# Fitting a minibinder to an Enterococcus bacteriocin immunity protein

The binder covers a surface of the Enterococcus bacteriocin immunity protein where several helices meet their adjoining loops. Aromatic and aliphatic side chains lie exposed there, bordered by polar and charged groups.

Target sequence: MDKESKQLVHALYNSLGSNHEENYVELKEVLMKVYKKLDKPINDDLVMSRLVNYIYFKNLTQKLKFTEEQNQIITKMNEIAKTAGVNNAYKGYLGSVSQFD

Starting sequence of the 92-residue helical binder: PSREEAERILRRVYALLKDEGDPAKQNVLVVVVAVILDEMPELKEEHAELLAEVMKEVLRENPEIAKNLKDPNKAREFAELVVERLRKRLGQ

Modelled complex:
Amino acid sequence: MDKESKQLVHALYNSLGSNHEENYVELKEVLMKVYKKLDKPINDDLVMSRLVNYIYFKNLTQKLKFTEEQNQIITKMNEIAKTAGVNNAYKGYLGSVSQFD
Amino acid sequence: PSREEAERILRRVYALLKDEGDPAKQNVLVVVVAVILDEMPELKEEHAELLAEVMKEVLRENPEIAKNLKDPNKAREFAELVVERLRKRLGQ
Repeated sequence: MDKESKQLVHALYNSLGSNHEENYVELKEVLMKVYKKLDKPINDDLVMSRLVNYIYFKNLTQKLKFTEEQNQIITKMNEIAKTAGVNNAYKGYLGSVSQFD
Repeated sequence: PSREEAERILRRVYALLKDEGDPAKQNVLVVVVAVILDEMPELKEEHAELLAEVMKEVLRENPEIAKNLKDPNKAREFAELVVERLRKRLGQ
């Protein structure tokens, strides 16, 4: 049984479909990396916080735009993230794919 | 600011604002500070208290934004209002 964090990541990935625009392709890559990390016994809050920060950063800089369905998924992801730690946000460079390696 | 200076500014602003809501709102505030620092590369560590003051003013003046910061559109409006006011306060 997949935990809620994995279910939300999977749902957002599927909602992006086959969009070939560079920023959405990048987001799909990030979502796949996060999905793999969530298979491990780790603190989901940390991983989800970094993912949500990446998504908000890309949205706020207008590189990504989301449908209402997608925003609902992201809002639920943010509820899991719970931690607003400064170290989590800046250690990985907001907007960077490499923070998910 | 440099990445390292930006981290110091973020930590100071976060400490000044950490009581402003639930954890999900605090996460959004961290991202908003990062966006502001990216938009205004001239900001330095000495501006951290002014940035926090302006953020508090904008939230106080715009309760609909403050109440709905988890909405990305409201977070973007917030960041835009903060940048606008900061530029006025800095004479830009």

All structures and affinity changes described here are computed from modelled interfaces, not measured. Each variant alters the parent sequence, meaning the best binder so far, and its changes are carried forward only if it comes out ahead.

## Helix 2 and its neighbours

The first variant is E7L/A24Q/N27I. In the binder, Glu7 rests on target Tyr90, Ala24 grazes target Asn78 and Lys82, and Asn27 hydrogen-bonds to target Asn53 and Asn78. The combination is expected to reduce affinity. No reliable binding arrangement emerges, so the cause remains open.

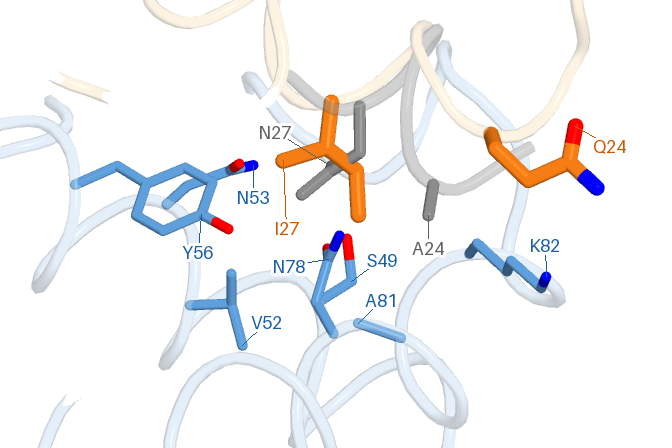
N27I and A24Q near target Asn53, Asn78 and Lys82, with old side chains gray, new ones orange and target residues blue. Only one of the repeated predictions is pictured each time, with dashes for its possible hydrogen bonds; some don't hold up in repeat predictions, and the text doesn't count them.

V35W/D38Y/A75D replaces binder Val35, Asp38 and Ala75, which between them touch target Phe57 and Leu60. It comes out behind in the prediction. Its placement is uncertain, but two large aromatic rings may crowd this patch.

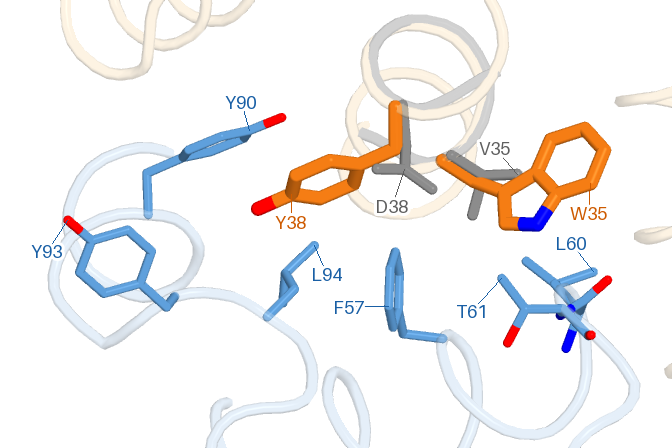
V35W and D38Y, laid onto the parent's pose, beside target Phe57 and Leu60.

In A34R/R76L, the outgoing Ala34 lies against target Tyr90 and Leu94, and Arg76 against target Leu60. The pair is expected to enhance affinity and enters the parent sequence. Binder Arg34 hydrogen-bonds to the backbone of target Ala89 and Gly92 while still touching Leu94, and binder Leu76 meets target Leu60 and Lys63. Either could help: arginine can reach a loop's carbonyl oxygens, and leucine suits a nonpolar neighbour.

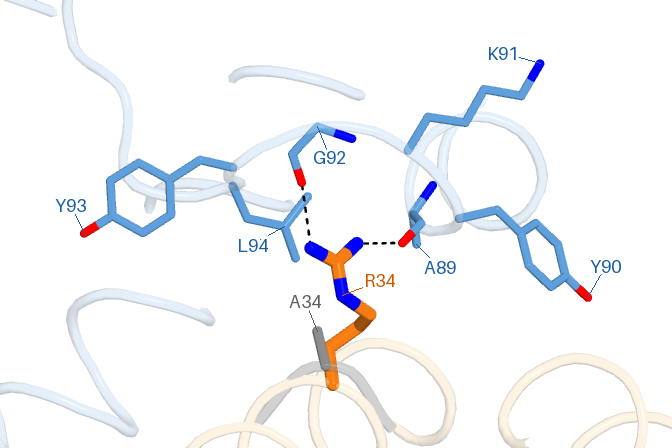
A34R beside target Ala89, Gly92 and Leu94.

L10V/Q26I/R34I exchanges that arginine, along with binder Leu10, which touches target Tyr90, and binder Gln26, which skims target Val86. The variant falls far behind in the prediction, with no dependable pose. Isoleucine's side chain cannot form hydrogen bonds, a plausible part of the loss.

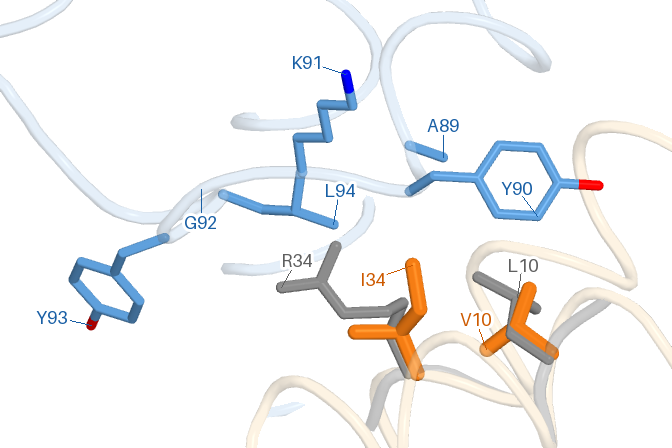
R34I and L10V, laid onto the parent's pose, near target Tyr90 and Leu94.

Next comes P23I/V31R. Binder Pro23 contacts target Lys82 and Thr83, while binder Val31 sits among target Asn53, Tyr56, Phe57 and Leu94. These changes are expected to reduce affinity sharply. The modelled complex is unreliable, though burying a long, charged side chain in valine's largely nonpolar site is probably costly.

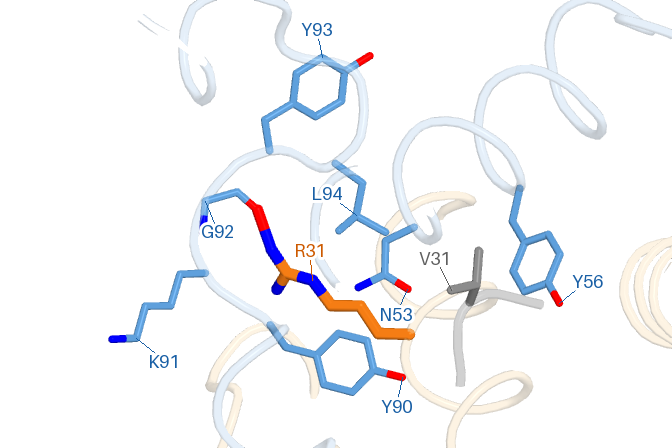
V31R near target Asn53, Tyr56 and Leu94.

N27G/V31M/R34W alters the same valine and the binder's hydrogen-bonding residues on either side: Asn27, linked to target Asn53, Asn78 and Val86, and Arg34, linked to the target loop. It comes out far behind in the prediction and cannot be placed with confidence. Lost arginine bonds, crowding at position 31 and glycine's tendency to loosen helices could each contribute.

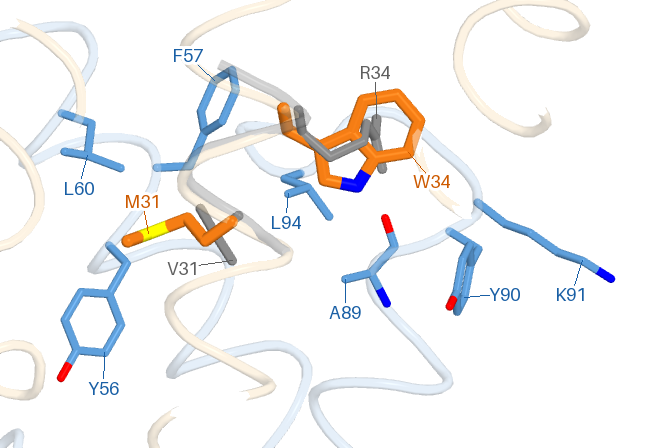
V31M and R34W, laid onto the parent's pose, near target Tyr56, Phe57 and Tyr90.

V35A/E39Q/D71L trims binder Val35, which touches target Phe57, Leu60 and Thr61. It also removes two binder acids: Glu39, with no steady partner, and Asp71, hydrogen-bonded to target Asn71. This variant is expected to enhance affinity greatly and becomes the parent sequence. Ala35 still touches target Phe57 and Leu60, Gln39 brushes target Thr61, and Leu71 rests on target Asn71. Binder Tyr14, Val32 and Asp38 gain contacts too, suggesting that alanine lets the binder settle closer, although removing negative charge may also matter.

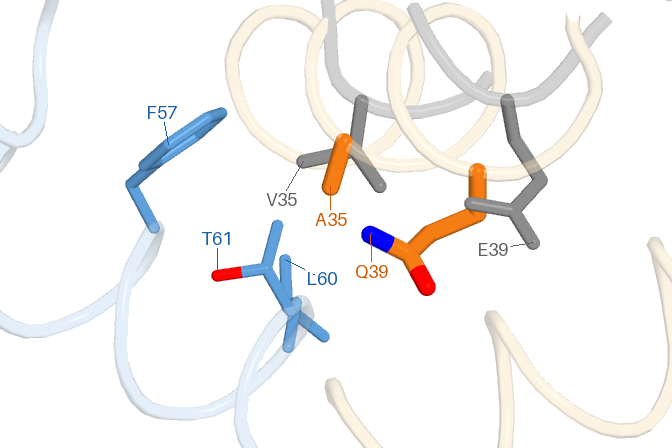
V35A and E39Q facing target Phe57, Leu60 and Thr61.

## Helix 1 and the loop into helix 5

R11G/V28I/L71M changes binder residues that touch target Tyr90, Tyr56 and Asn71, respectively. The prediction puts it behind. Ile28 keeps its partner, but Gly11 and Met71 make only glancing contacts, and binder Ala24 and Asn27 lose hydrogen bonds to target Asn78. A generally looser fit may be responsible.

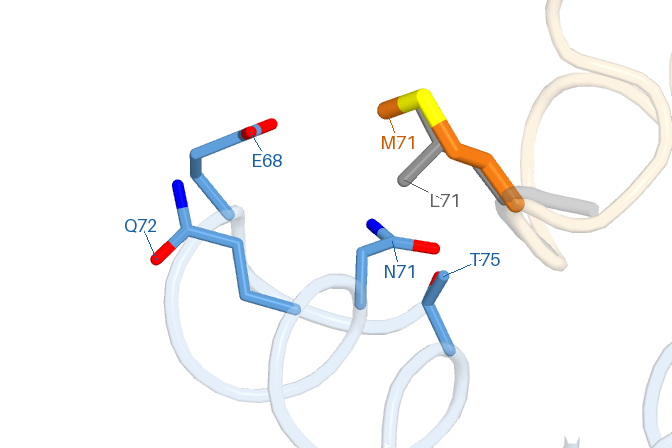
L71M near target Glu68, Asn71 and Thr75.

Binder Asn73 hydrogen-bonds to the backbone of target Phe66 and, through its own backbone, to target Asn71. The single change N73Y is expected to reduce affinity greatly. No trustworthy pose remains to show why; tyrosine may be unable to preserve those bonds in this parent.

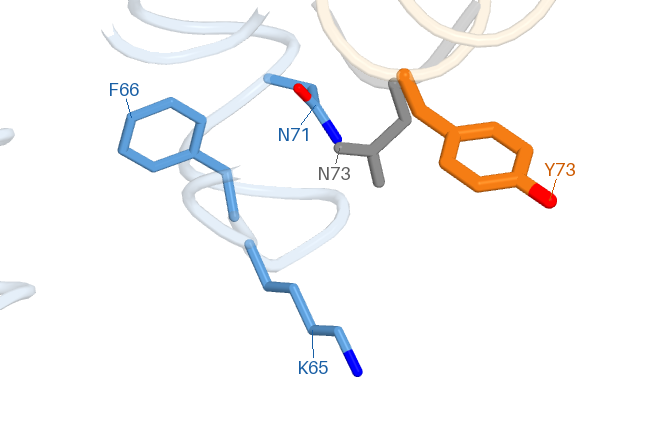
N73Y beside target Lys65, Phe66 and Asn71.

L10F/V31I/N73Q lengthens that asparagine and enlarges binder Leu10, on target Tyr90, and binder Val31, against target Tyr56 and Phe57. It comes out far behind in the prediction. The binder docks differently: Phe10 moves to target Tyr56 and Leu60, Ile31 moves to target Tyr90 and Leu94, and Gln73 has no steady partner. The original arrangement may lack room for the added bulk.

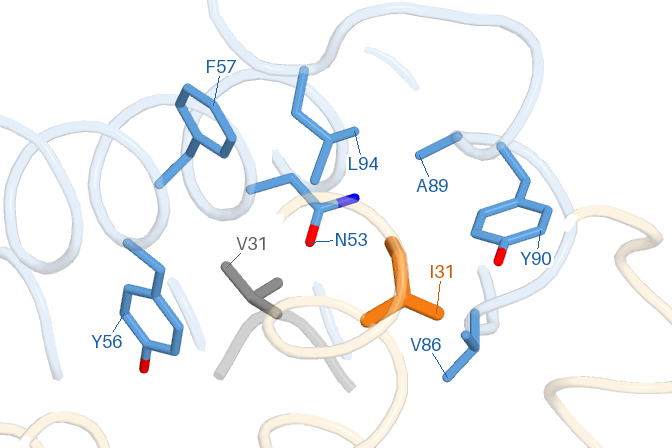
V31I with target Tyr56, Phe57, Tyr90 and Leu94.

Q26H/R34I/D38A replaces binder Gln26, close to target Val86, the loop-bound Arg34, and binder Asp38, on target Phe57. A large reduction in affinity is expected. Ile34 touches target Phe57, Tyr90 and Leu94 without the backbone hydrogen bonds, His26 grazes target Thr83, and Ala38 loses contact. Nonpolar packing seems a poor substitute for arginine's bonds, though that change is not isolated.

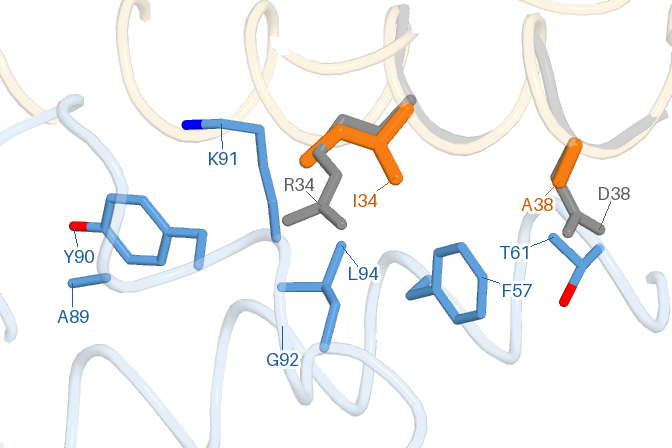
R34I and D38A near target Phe57, Tyr90 and Leu94.

In L10M/Y14R/L71N, binder Leu10 and Tyr14 start on target Tyr90, with Tyr14 also on target Val86, and binder Leu71 on target Asn71. Predicted affinity is about unchanged. Met10 keeps its partner, Arg14 retains only target Val86, and the new asparagine hydrogen-bonds to target Asn71. Contacts gained and lost elsewhere may balance out.

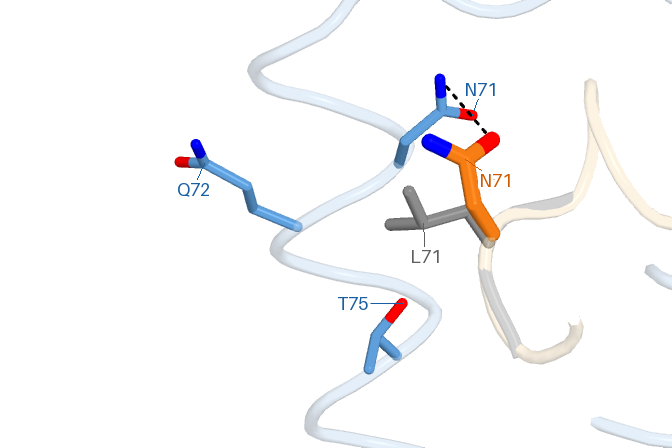
L71N beside target Asn71, Gln72 and Thr75.

L71K alone replaces the leucine resting on target Asn71 and comes out level in the prediction. The lysine forms a salt bridge with target Glu68, apparently an even trade, perhaps because pairing charges means giving up some of their hydration.

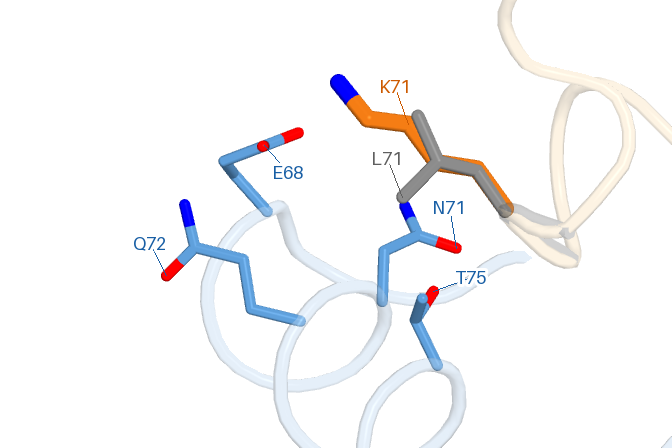
L71K near target Glu68 and Asn71.

K70T removes a binder lysine that pairs with target Glu79 and makes backbone hydrogen bonds to target Tyr56 and Thr75. It is expected to enhance affinity and joins the parent sequence. The salt bridge goes, the backbone bonds stay, and the backbone of binder Pro72 gains a bond to target Asn59. The short, branched threonine may hold the loop in a more suitable shape.

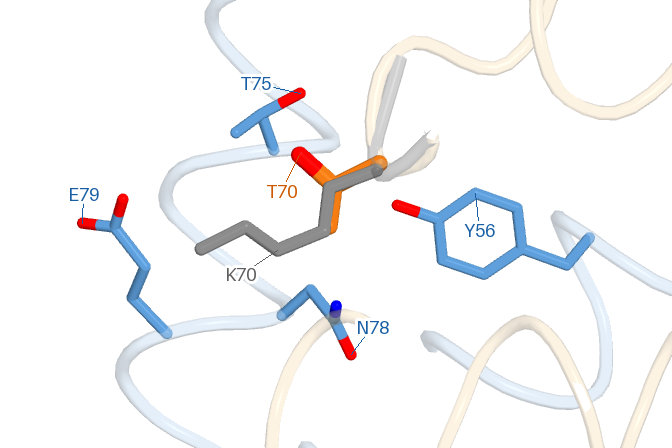
K70T near target Tyr56, Thr75 and Glu79.

## The faces of helices 2 and 5

N27M replaces the binder amide that hydrogen-bonds to target Asn53, Asn78 and the Val86 backbone. The prediction shows essentially no change. Methionine lies against target Tyr56, Gly85 and Val86, so packing appears to compensate for polar bonds here.

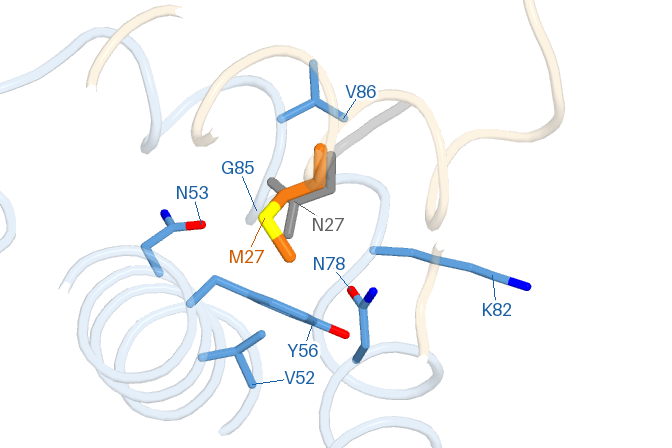
N27M among target Asn53, Tyr56, Gly85 and Val86.

L10N/Y14W/N73W changes binder residues touching target Tyr90, Val86, and the Phe66 and Asn71 pair, respectively. It draws level in the prediction. Asn10 and Trp14 both meet target Tyr90, while Trp73 preserves the asparagine's hydrogen bonds and adds contact with target Thr67 and Glu68. Size alone therefore seems not to explain the tyrosine result at position 73; keeping those bonds may matter more.

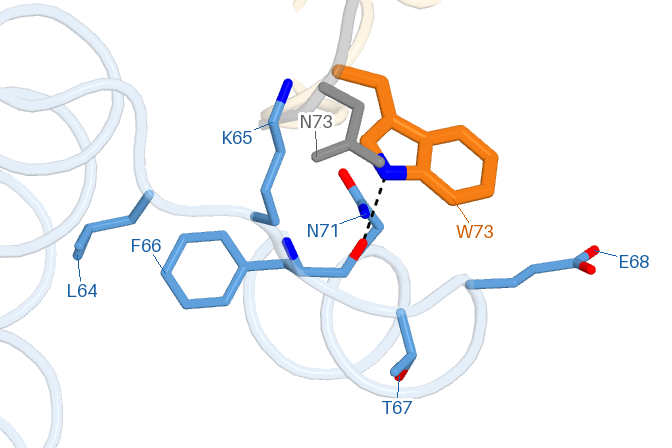
N73W beside target Phe66, Thr67, Glu68 and Asn71.

N27L/T70S/L71N revisits binder Asn27, bonded to target Asn53 and Asn78, and the two loop residues facing target Tyr56, Thr75 and Asn71. Affinity is expected to stay about the same. Leu27 touches target Ala81, while the serine and the new asparagine add hydrogen bonds to target Asn78 and Asn71. These may offset the bonds lost at binder positions 27, 72 and 73.

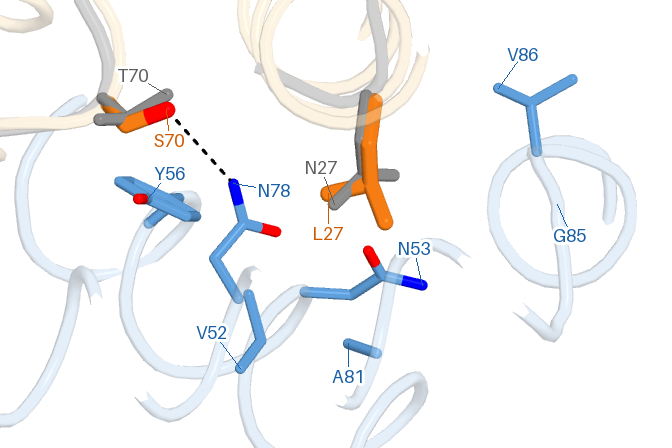
N27L and T70S near target Tyr56, Asn78 and Ala81.

L10N/A35L/D71D replaces the binder leucines on target Tyr90 and Asn71 and the alanine on target Phe57 and Leu60. It comes out far behind in the prediction. Asn10 and Asp71 keep their partners, but Leu35 trades target Phe57 for Thr61, and binder Asn27 loses bonds. Since L10N also appears in a neutral variant, likelier causes are bulk at position 35 or an acid near target Glu68.

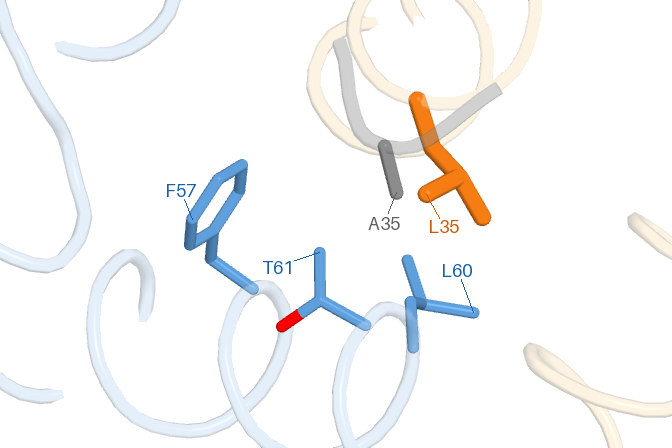
A35L facing target Phe57, Leu60 and Thr61.

In A24I/D38S/A79F, binder Ala24 begins with a backbone hydrogen bond to target Asn78, binder Asp38 touches target Phe57, and binder Ala79 just reaches target Leu60. The variant comes out ahead in the prediction and is kept. Ile24 spreads over target Asn78, Glu79 and Lys82, Phe79 covers target Leu60, and Ser38 makes only light contact. Binder Arg34 also gains a bond to the backbone of target Tyr90. Broader packing probably helps, but no single change can take the credit.

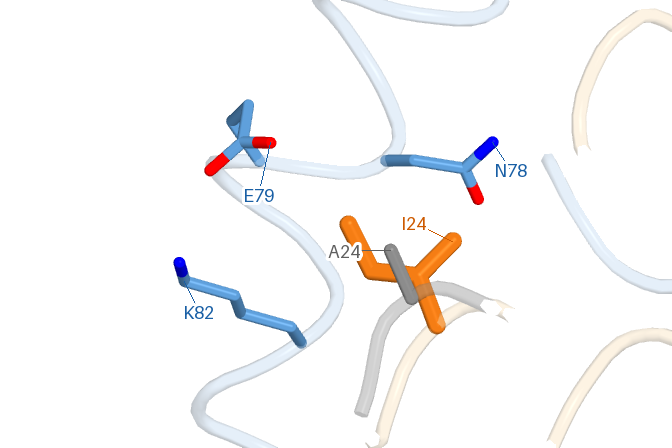
A24I beside target Asn78, Glu79 and Lys82.

## The whole interface

The best design carries A24I/A34R/V35A/D38S/E39Q/K70T/D71L/R76L/A79F and comes out far ahead of the start in the prediction, with a confidently modelled interface.

Final sequence: PSREEAERILRRVYALLKDEGDPIKQNVLVVVVRAILSQMPELKEEHAELLAEVMKEVLRENPEIAKNLTLPNKALEFFELVVERLRKRLGQ

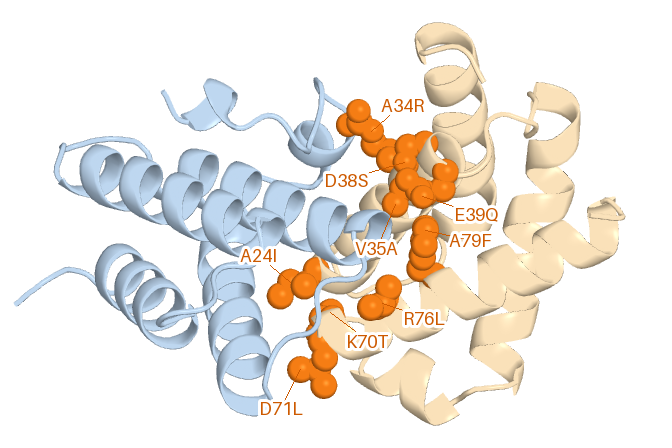
The final complex, with the target pale blue, the binder pale orange and side chains that differ from the start as orange spheres.

The predictions favor a close nonpolar fit over target Tyr56, Phe57 and Leu60. Binder helix 2 supplies compact side chains, notably Val31 and Ala35, while helix 5 reaches in with the larger Leu76 and Phe79. Binder Ile24 extends the packing toward target Lys82, and helix 1 covers target Tyr90.

Around this core, they favor hydrogen bonds involving backbone atoms: binder Arg34 to the target stretch from Ala89 to Gly92, binder Asn73 to target Phe66, and the binder loop, with threonine at 70, to target Tyr56. Binder positions 10, 14, 27 and 71 accept both polar and nonpolar residues in the model.

The clearest single change to avoid is tyrosine at binder position 73. On the less direct evidence of combined changes, the predictions also disfavor larger residues at 31 or 35, aspartate at 71, and a hydrophobic replacement for Arg34.